Designing a minibinder for a Paenibacillus thioredoxin family protein

How can a small helical protein grip a surface made largely of tryptophan, proline and other nonpolar side chains? Such groups offer few hydrogen bonds, so a partner must match their shape while accommodating the charges and backbone atoms nearby. That is the problem posed by this site on a thioredoxin family protein from Paenibacillus.

Target sequence: MSMKTLTQDNLNQILAPTGVTLVEFGAPWCPPCKVLLPLLDELDQEHGSDVSIIKINVDESPESSSHYQIMSLPTVMFFKDGVPQDRLVGLRPKTVYQEKIKQLLA

Starting binder, 89 residues: GKSAEEKLVEIIQQMREALENGIDFEELKRLKKEFMKYFRLWAKEEGEELDEDELRKRALAAIRFLFRVHGRELGKDLFEIFEEFLKQN

Here is the predicted structure of the unmutated complex.
């Protein structure tokens, strides 16, 4: 599975109906969001066959970010089978993201 | 202590008050300067070195987002005044 950037404000239309999806809400102006990007690349390399990653720029997708009440950046939401399971607000160590992925794939 | 991001949110709330209580442009200037200070700190904490023009552009985008999610709704005329102030300063 590769990492995608949302190009239309239509997250609910592109969420996979099966499997685990990580959705990162960020922005180009957000300094910790830039630090998170290589972590997402690593997670995709490690779990890419089992996990999808969607990146959202909140400046370009205000309806999608408002729908999930995103109040600070970065925020990573975890979906399983199209259903929200958890969220992590703020930049976290890579192991925290890995543990959430592991739990959802089990 | 409070993170740089938490300080930025507090400043956004103060900007709203400065707009609603008889538009205080001197307070808005002070608050924007304070916002730039903490936004620079936030970028530096995450390892980014930005020149002043880039910093201003990114800070403006940050203000728009933070006001949208943390600020209370303003009347249309007042919001236009606020946006013009941000572009001019």
């Amino acid at each position: 599975m590769s990492m995608k950037t949302l190009t239309q404000d239509n997250l609910n239309q592109i969420l996979a109906p099966t499997g685990v999806t990580l959705v990162e809400f960020g922005a180009p102006w957000c300094p910790p969001c830039k630090v998170l990007l290589p972590l997402l690349d690593e997670l995709d390399q490690e779990h890419g066959s089992d996990v999808s990653i969607i990146k959202i720029n909140v400046d370009e997708s205000p309806e999608s970010s408002s729908h999930y009440q995103i109040m600070s950046l970065p925020t990573v939401m975890f979906f399983k089978d199209g259903v929200p399971q958890d969220r992590l607000v703020g930049l976290r160590p890579k192991t925290v993201y890995q543990e959430k992925i592991k739990q959802l794939l089990a | 202590g409070k993170s740089a991001e938490e300080k930025l949110v507090e400043i956004i709330q103060q900007m709203r008050e400065a707009l609603e209580n008889g538009i205080d442009f001197e307070e808005l200037k002070r608050l924007k300067k304070e916002f730039m200070k903490y936004f620079r700190l936030w970028a530096k904490e995450e390892g980014e070195e930005l020149d002043e023009d880039e910093l201003r552009k990114r800070a403006l985008a940050a203000i728009r987002f933070l006001f949208r999610v943390h600020g209370r709704e303003l009347g249309k005329d007042l919001f236009e005044i606020f946006e013009e102030f941000l572009k001019q300063n």

All structures here are computed, and changes in binding are a model's assessment of them, not measurements.

The binder's second helix lies against target Trp29 through Pro32, and its third runs from Trp29 toward Met71. Every replacement is in the binder. Each variant is compared with the baseline, the best design so far, and its replacements carry forward only if it becomes the new baseline.

1. What follows from changing glutamate 5 to asparagine and glutamate 48 to threonine? Glu5 grazes target Ser72 and Leu73, while Glu48, in a loop, rests against target Pro31 and Lys34. Prediction: binding is greatly reduced, and no reliable complex emerges. Losing a negative charge beside Lys34 may contribute.

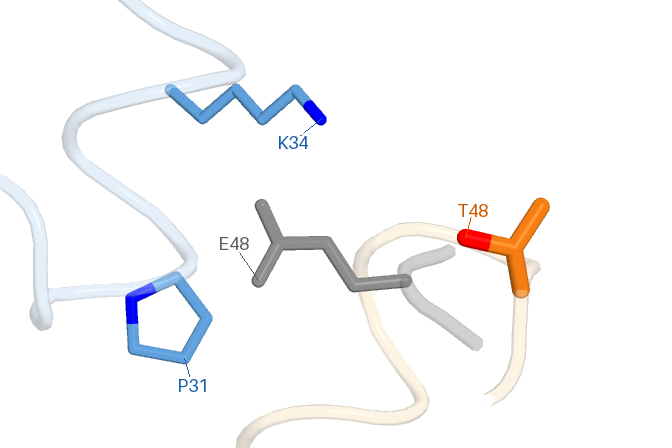
Glutamate 48 to threonine near target Pro31 and Lys34, with the old side chain gray, the new one orange and target residues blue. Only one of the repeated predictions is pictured each time, with dashes for its possible hydrogen bonds; some don't hold up in repeat predictions, and the text doesn't count them.

2. What about arginine 58 to asparagine with alanine 61 to serine? Both touch target Trp29; Arg58 also hydrogen-bonds to the backbone of target Pro28 and sits near the positive Lys34. Prediction: the pair is advantageous and becomes the baseline. Both new residues still touch Trp29. Binder Glu48 gains a salt bridge to Lys34 and Glu5 a hydrogen bond to target Ser72, though Phe39 and Trp42 lose some packing. Relief of charge repulsion plausibly outweighs the lost Pro28 bond.

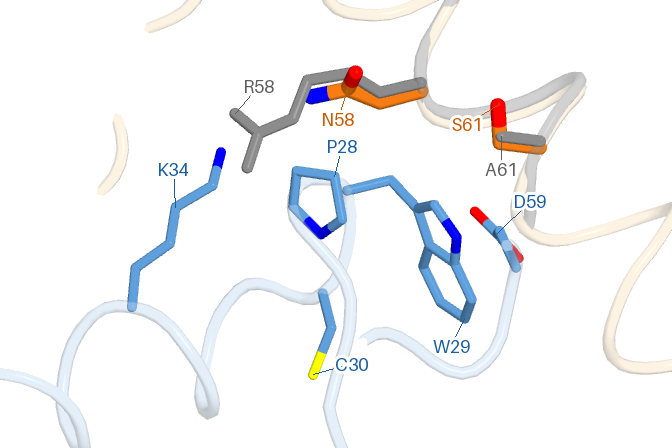
Arginine 58 to asparagine and alanine 61 to serine, with target Pro28, Trp29 and Lys34.

3. How does the binder take glutamate 46 to serine and phenylalanine 65 to leucine? Glu46 covers target Pro31 and Pro32; Phe65 nestles among target Trp29, Val58, Met71 and Leu73. Prediction: the variant is severely damaging. Ser46 still touches both prolines, but Leu65 misses Met71, suggesting that it underfills this nonpolar patch.

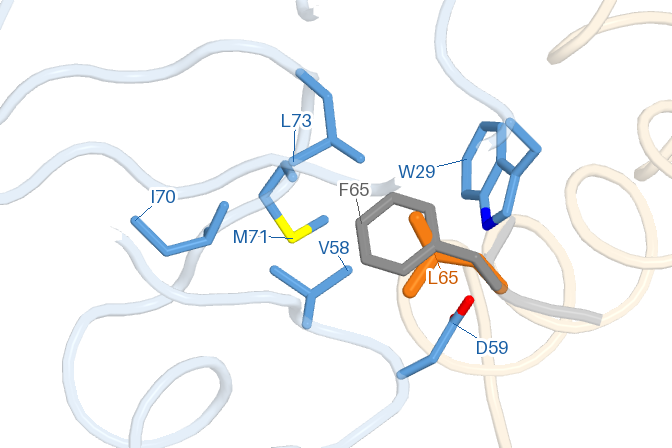
Phenylalanine 65 to leucine among target Trp29, Val58, Met71 and Leu73.

4. Suppose we change leucine 8 to glutamine and glutamate 46 to leucine? Leu8 has no lasting target contact, and Glu46 lies on the two prolines. Prediction: binding is improved, giving a new baseline. Leu46 keeps both prolines and reaches target Val35, while Gln8 stays off the interface. Better nonpolar coverage may compensate for two losses, the Glu5 hydrogen bond and binder Trp42's contact with target Trp29.

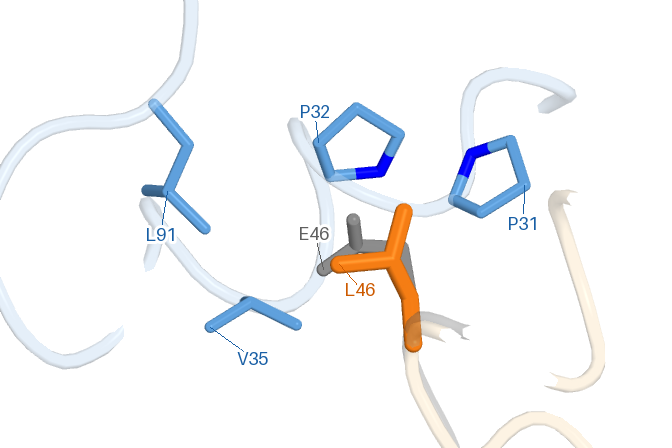
Glutamate 46 to leucine beside target Pro31, Pro32 and Val35.

5. What comes of leucine 46 to tyrosine, histidine 70 to tyrosine, glutamate 73 to aspartate and phenylalanine 79 to histidine? Leu46 touches target Pro31, Pro32 and Val35, and His70 both packs against target Met71 and hydrogen-bonds to its backbone. The other two make no regular contact. Prediction: the set is expected to help and becomes the baseline. Tyr46 holds the prolines without Val35, and Tyr70 touches Met71 without the bond. Binder Trp42 regains target Trp29 and Cys30, while Phe39 leaves Pro31. Aromatic rings stack well on proline, a possible benefit, but no single replacement can take the credit.

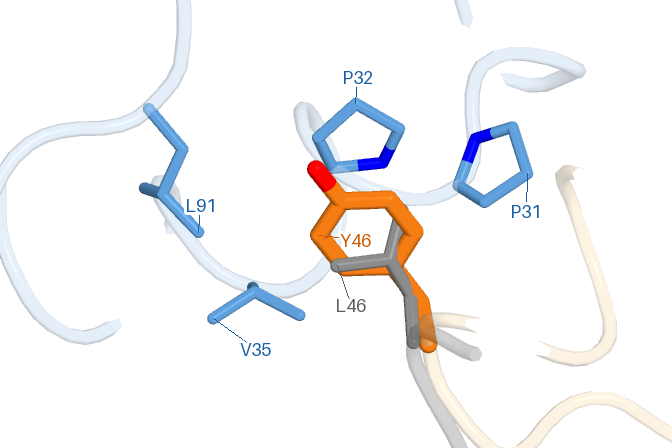
Leucine 46 to tyrosine near target Pro31, Pro32 and Val35.

6. What is the effect of tyrosine 46 to isoleucine and alanine 62 to valine? Tyr46 covers the target prolines, and Ala62 meets target Trp29. Prediction: they are expected to hurt badly, and the model cannot place the binder with confidence. Both new side chains branch close to the backbone, which helices disfavor, and valine may crowd Trp29.

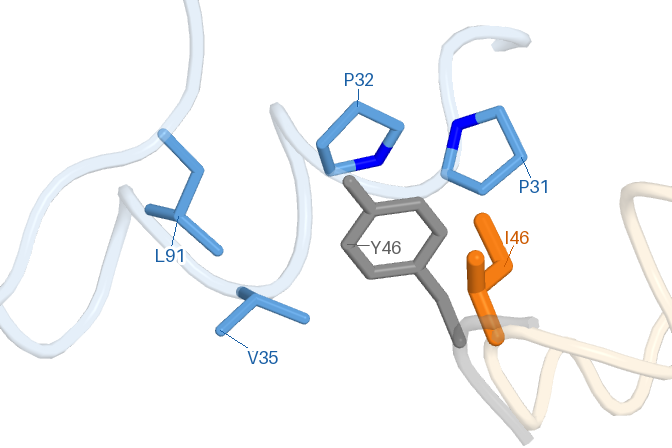
Tyrosine 46 to isoleucine, overlaid on the baseline pose beside target Pro31 and Pro32.

7. And tyrosine 46 to glutamine with histidine 79 to serine? Of the two, only Tyr46 holds the target, at Pro31 and Pro32. Prediction: binding is sharply reduced. Gln46 makes no lasting contact, and the binder shifts, bringing its Gln8, Ile12 and Phe35 onto the target as Trp42 loses most of its contacts. The tyrosine ring may help to keep helix 2 seated.

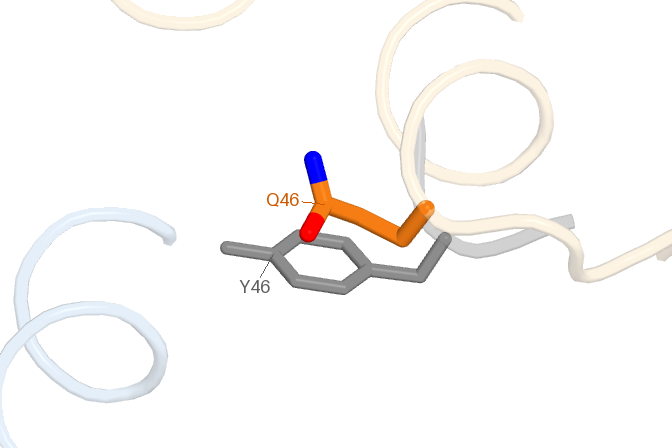
Tyrosine 46 to glutamine, with the old binder overlaid on the new pose and no target residue near enough to draw.

8. How do glutamate 5 to arginine and phenylalanine 39 to leucine fare? Glu5 only brushes target Ser72 and Leu73, while Phe39 leans on target Trp29. Prediction: the pair is highly damaging. Leu39 scarcely reaches Trp29, and the binder moves so that Arg5 and its helix 1 neighbors meet target Pro31. Losing ring-to-ring packing may loosen the original arrangement.

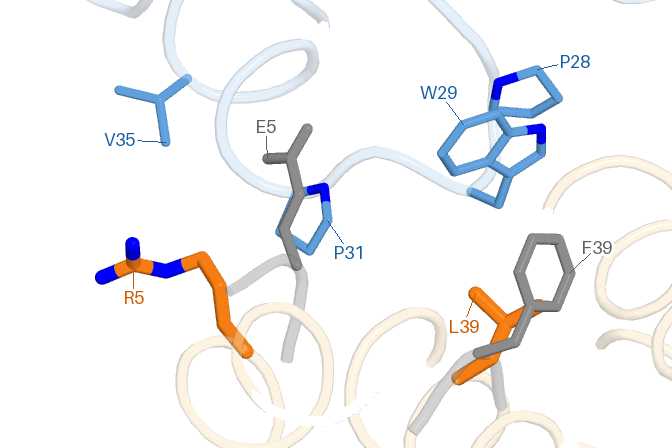
Glutamate 5 to arginine and phenylalanine 39 to leucine near target Trp29 and Pro31, with the old binder overlaid on the new pose.

9. What if phenylalanine 39 to leucine accompanies arginine 68 to tyrosine? Phe39 touches target Trp29; Arg68 lies on target Pro62 and hydrogen-bonds to the backbone of target Val58. Prediction: binding is much reduced, with no dependable docking. Tyrosine probably cannot reproduce arginine's flexible reach, though Leu39 could also be responsible.

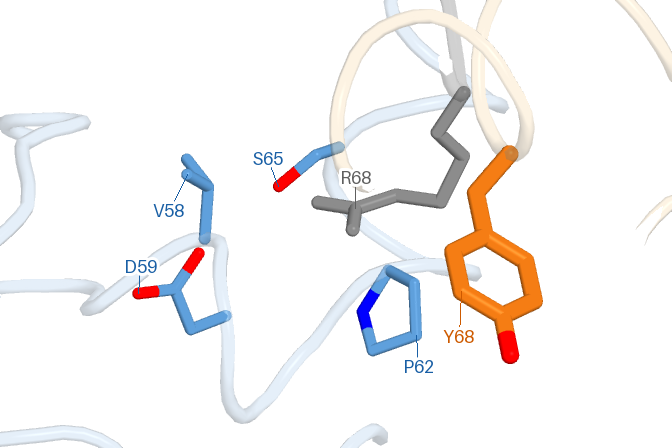
Arginine 68 to tyrosine near target Val58 and Pro62.

10. What happens with tyrosine 46 to isoleucine, glutamate 48 to leucine, alanine 62 to arginine and arginine 68 to leucine? On the target, these positions touch, respectively, the proline pair, Pro31 and Lys34, Trp29, and Val58 and Pro62. Prediction: the combination is severely damaging and yields no credible complex. Leucines can make neither the salt bridge nor the backbone hydrogen bond, and Arg62 may be too large beside Trp29.

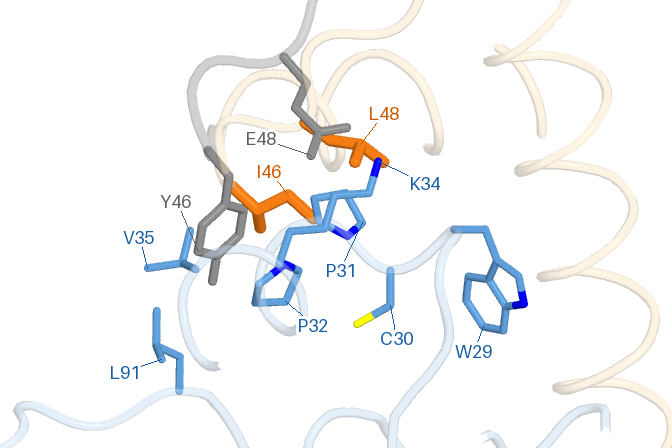
Tyrosine 46 to isoleucine and glutamate 48 to leucine, overlaid on the baseline pose near target Pro31, Pro32 and Lys34.

11. How about tryptophan 42 to phenylalanine, alanine 43 to tryptophan, alanine 62 to methionine and phenylalanine 65 to methionine? Trp42 spans target Trp29 through Pro32, Ala43 skims Pro31, Ala62 touches Trp29, and Phe65 fills the patch between Trp29 and Met71. Prediction: the set is expected to hurt greatly, leaving the binder's position uncertain. All four remain nonpolar, so altered shape is the likelier problem.

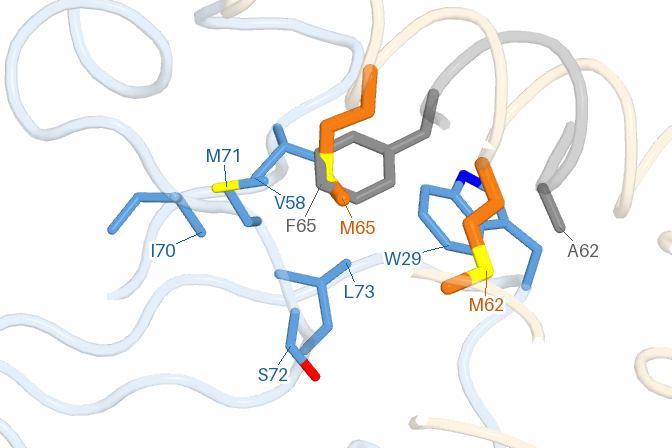
Phenylalanine 65 to methionine and alanine 62 to methionine near target Trp29, Val58, Met71 and Leu73.

12. Where do glutamate 5 to glutamine and phenylalanine 39 to tryptophan lead? Glu5 is marginal to the interface, and Phe39 contacts target Trp29. Prediction: binding is strongly reduced. Trp39 adds target Pro31 and Lys34, but binder Trp42 loses Trp29 and Cys30. The larger ring appears to compete with its neighbor.

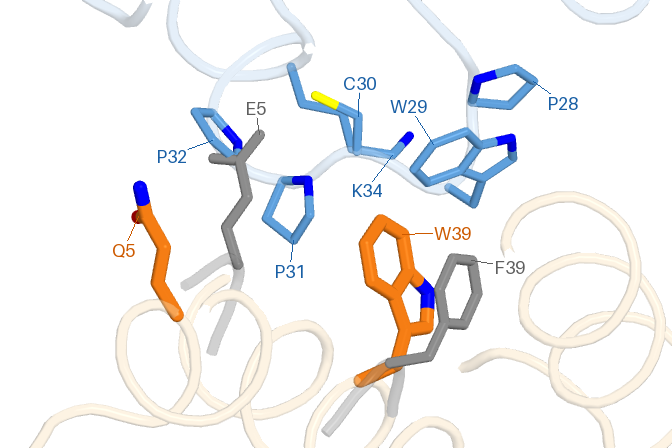
Phenylalanine 39 to tryptophan and glutamate 5 to glutamine near target Trp29, Pro31 and Lys34, with the old binder overlaid on the new pose.

13. What results from tryptophan 42 to leucine, alanine 43 to valine, glutamate 48 to tryptophan and serine 61 to tyrosine? Trp42 covers target Trp29 through Pro32, Ala43 grazes Pro31, Glu48 pairs with Lys34, and Ser61 touches Trp29. Prediction: the variant is very damaging. Leu42 retains only Pro31, while Val43 and Tyr61 keep their predecessors' contacts. Trp48 spreads over Trp29, Cys30, Pro31 and Lys34, apparently without making up for the lost ring and salt bridge.

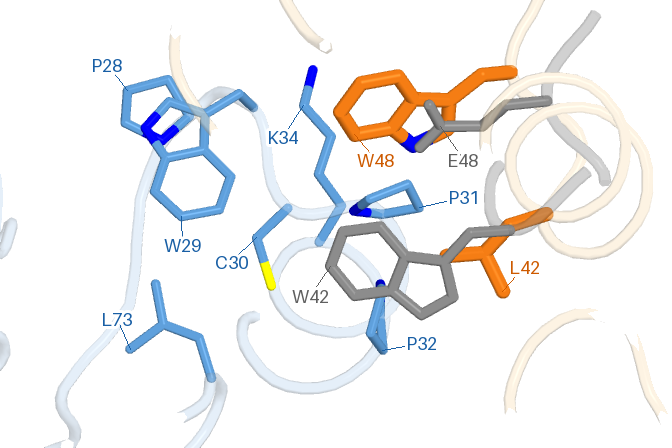
Glutamate 48 to tryptophan and tryptophan 42 to leucine near target Trp29, Cys30, Pro31 and Lys34.

14. Suppose we combine phenylalanine 39 to isoleucine, tyrosine 46 to aspartate, serine 61 to tryptophan and valine 69 to leucine? Phe39 and Ser61 flank target Trp29, Tyr46 covers the prolines, and Val69 touches target Met71. Prediction: binding is heavily reduced, and no convincing complex forms. Charge against the prolines and bulk beside Trp29 are both possible causes.

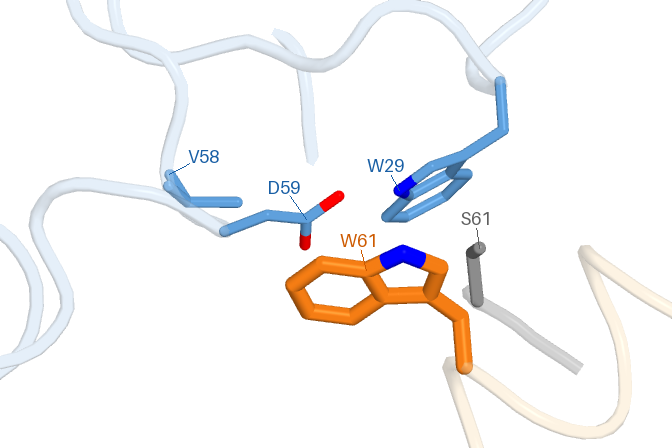
Serine 61 to tryptophan, overlaid on the baseline pose near target Trp29, Val58 and Asp59.

15. What do phenylalanine 65 to alanine and arginine 68 to phenylalanine do? Phe65 touches target Trp29, Val58, Met71 and Leu73, while Arg68 engages Val58 and Pro62. Prediction: they are expected to hurt substantially. Ala65 keeps only Trp29, and Phe68 meets target Pro62 and Ser66 but cannot bond to Val58. Binder Tyr70 gains a hydrogen bond to the Met71 backbone, seemingly too little to offset the emptied patch.

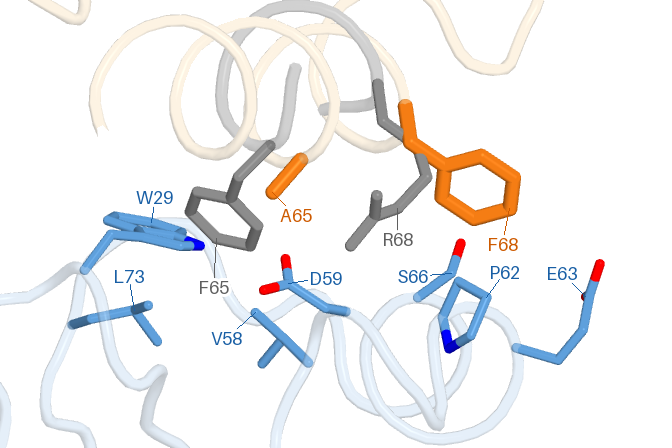
Phenylalanine 65 to alanine and arginine 68 to phenylalanine near target Trp29, Val58, Pro62 and Ser66.

16. What follows from phenylalanine 39 to tryptophan with arginine 72 to glutamine? Phe39 rests on target Trp29, and Arg72 just brushes target Ser66. Prediction: the pair is strongly damaging. Gln72 is out of contact, and the binder shifts. Trp39 covers target Trp29, Cys30, Pro31 and Lys34, while binder Trp42 moves toward Lys34, again suggesting competition between the rings.

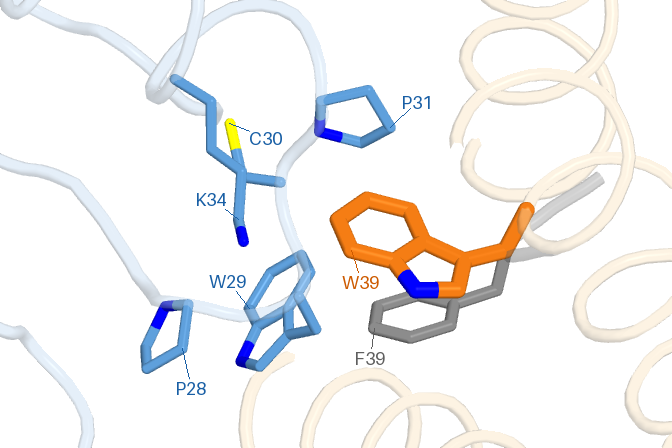
Phenylalanine 39 to tryptophan near target Trp29, Cys30, Pro31 and Lys34, with the old binder overlaid on the new pose.

17. How does the binder respond to tryptophan 42 to tyrosine and tyrosine 46 to asparagine? Both original rings cover target Pro31 and Pro32, with Trp42 extending to Trp29 and Cys30. Prediction: binding is greatly reduced. The binder repositions, Tyr42 touches Pro31 and Lys34, Asn46 disengages, and Glu48 loses its salt bridge. The smaller pair probably cannot hold the prolines as well.

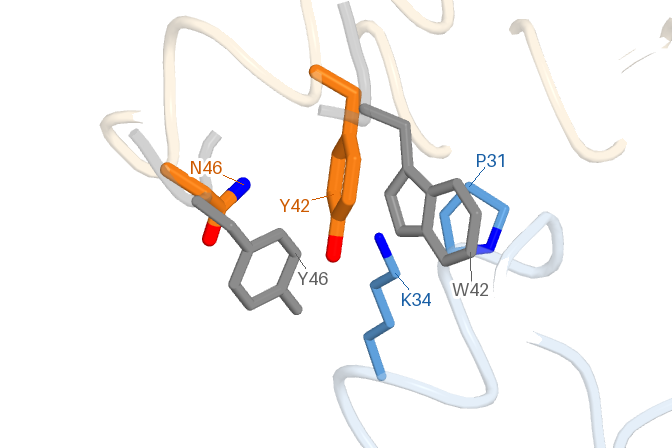
Tryptophan 42 to tyrosine and tyrosine 46 to asparagine near target Pro31 and Lys34, with the old binder overlaid on the new pose.

18. What about phenylalanine 39 to tryptophan with alanine 43 to glycine? Phe39 meets target Trp29, and Ala43 lightly touches Pro31. Prediction: the variant is expected to hurt badly. In a shifted pose, Trp39 hydrogen-bonds to the Trp29 backbone and Gly43 makes no contact. Binder Trp42 loses Trp29, Cys30 and Pro32, so removing a methyl group apparently does not make room for both tryptophans.

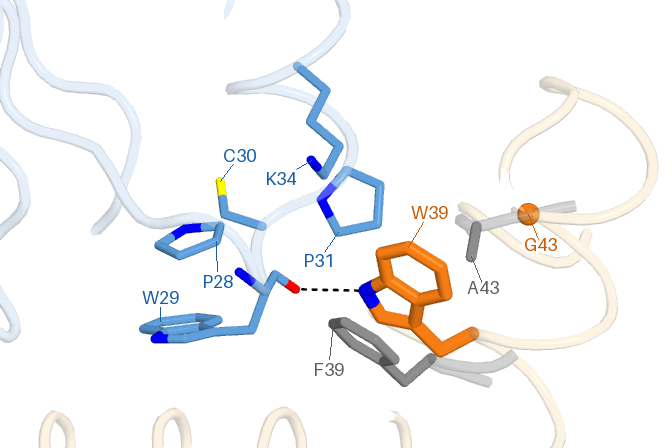
Phenylalanine 39 to tryptophan and alanine 43 to glycine near target Trp29, Pro31 and Lys34, with the old binder overlaid on the new pose.

19. What comes of phenylalanine 65 to leucine and valine 69 to isoleucine? Phe65 contacts target Trp29, Val58, Met71 and Leu73, and Val69 shares Met71. Prediction: binding is sharply reduced. Ile69 keeps Met71, but Leu65 loses Met71 and Leu73, the binder shifts, and Arg68 gives up its hydrogen bond. A larger neighbor does not seem to replace the ring's reach.

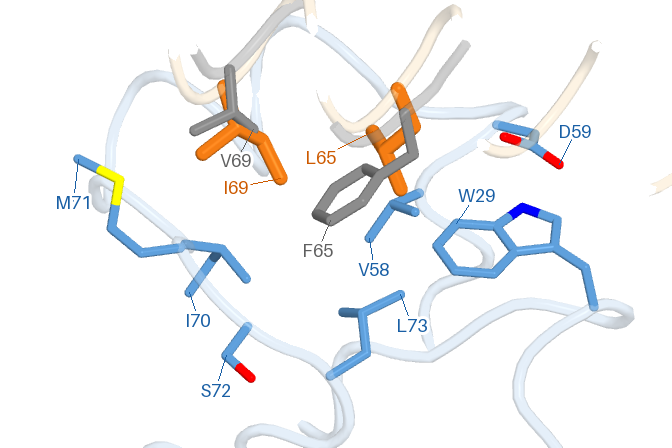
Phenylalanine 65 to leucine and valine 69 to isoleucine near target Trp29, Val58, Met71 and Leu73.

The best design is variant 5, which also carries the replacements from variants 2 and 4. Its interface is modelled with confidence, and its predicted binding is much improved over the start.

Final binder: GKSAEEKQVEIIQQMREALENGIDFEELKRLKKEFMKYFRLWAKEYGEELDEDELRKNALSAIRFLFRVYGRDLGKDLHEIFEEFLKQN

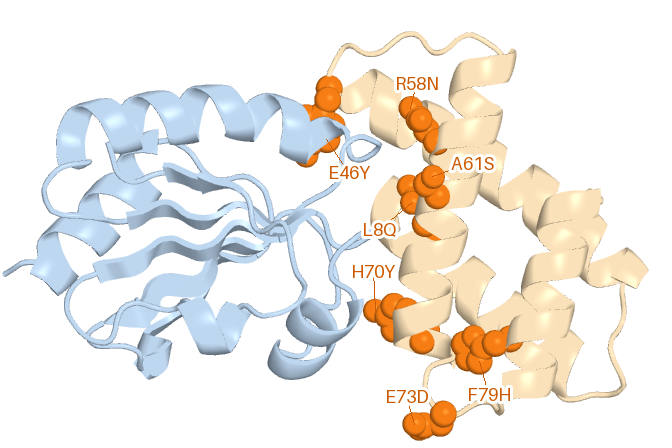
The final complex, with the target pale blue, the binder pale orange and side chains that differ from the start as orange spheres.

What does this target want? Since replacements come in groups, the preferences at individual positions are inferences. The predictions favor closely fitted aromatic rings: binder Phe39 against target Trp29, Trp42 across Trp29 through Pro32, Tyr46 on the prolines, and Phe65 among Trp29, Val58, Met71 and Leu73. They favor compact residues at binder positions 58, 61 and 62 around Trp29, with Val69 and Tyr70 covering Met71. At the edges, binder Glu48 supplies a negative charge for target Lys34, and Arg68 a hydrogen bond to the target Val58 backbone.

The predictions argue against a positive charge near Lys34, smaller side chains at binder positions 42 and 65, short polar ones at 46, and added bulk at 61 or 62. They also disfavor tryptophan at 39, whose new contacts come at the expense of Trp42.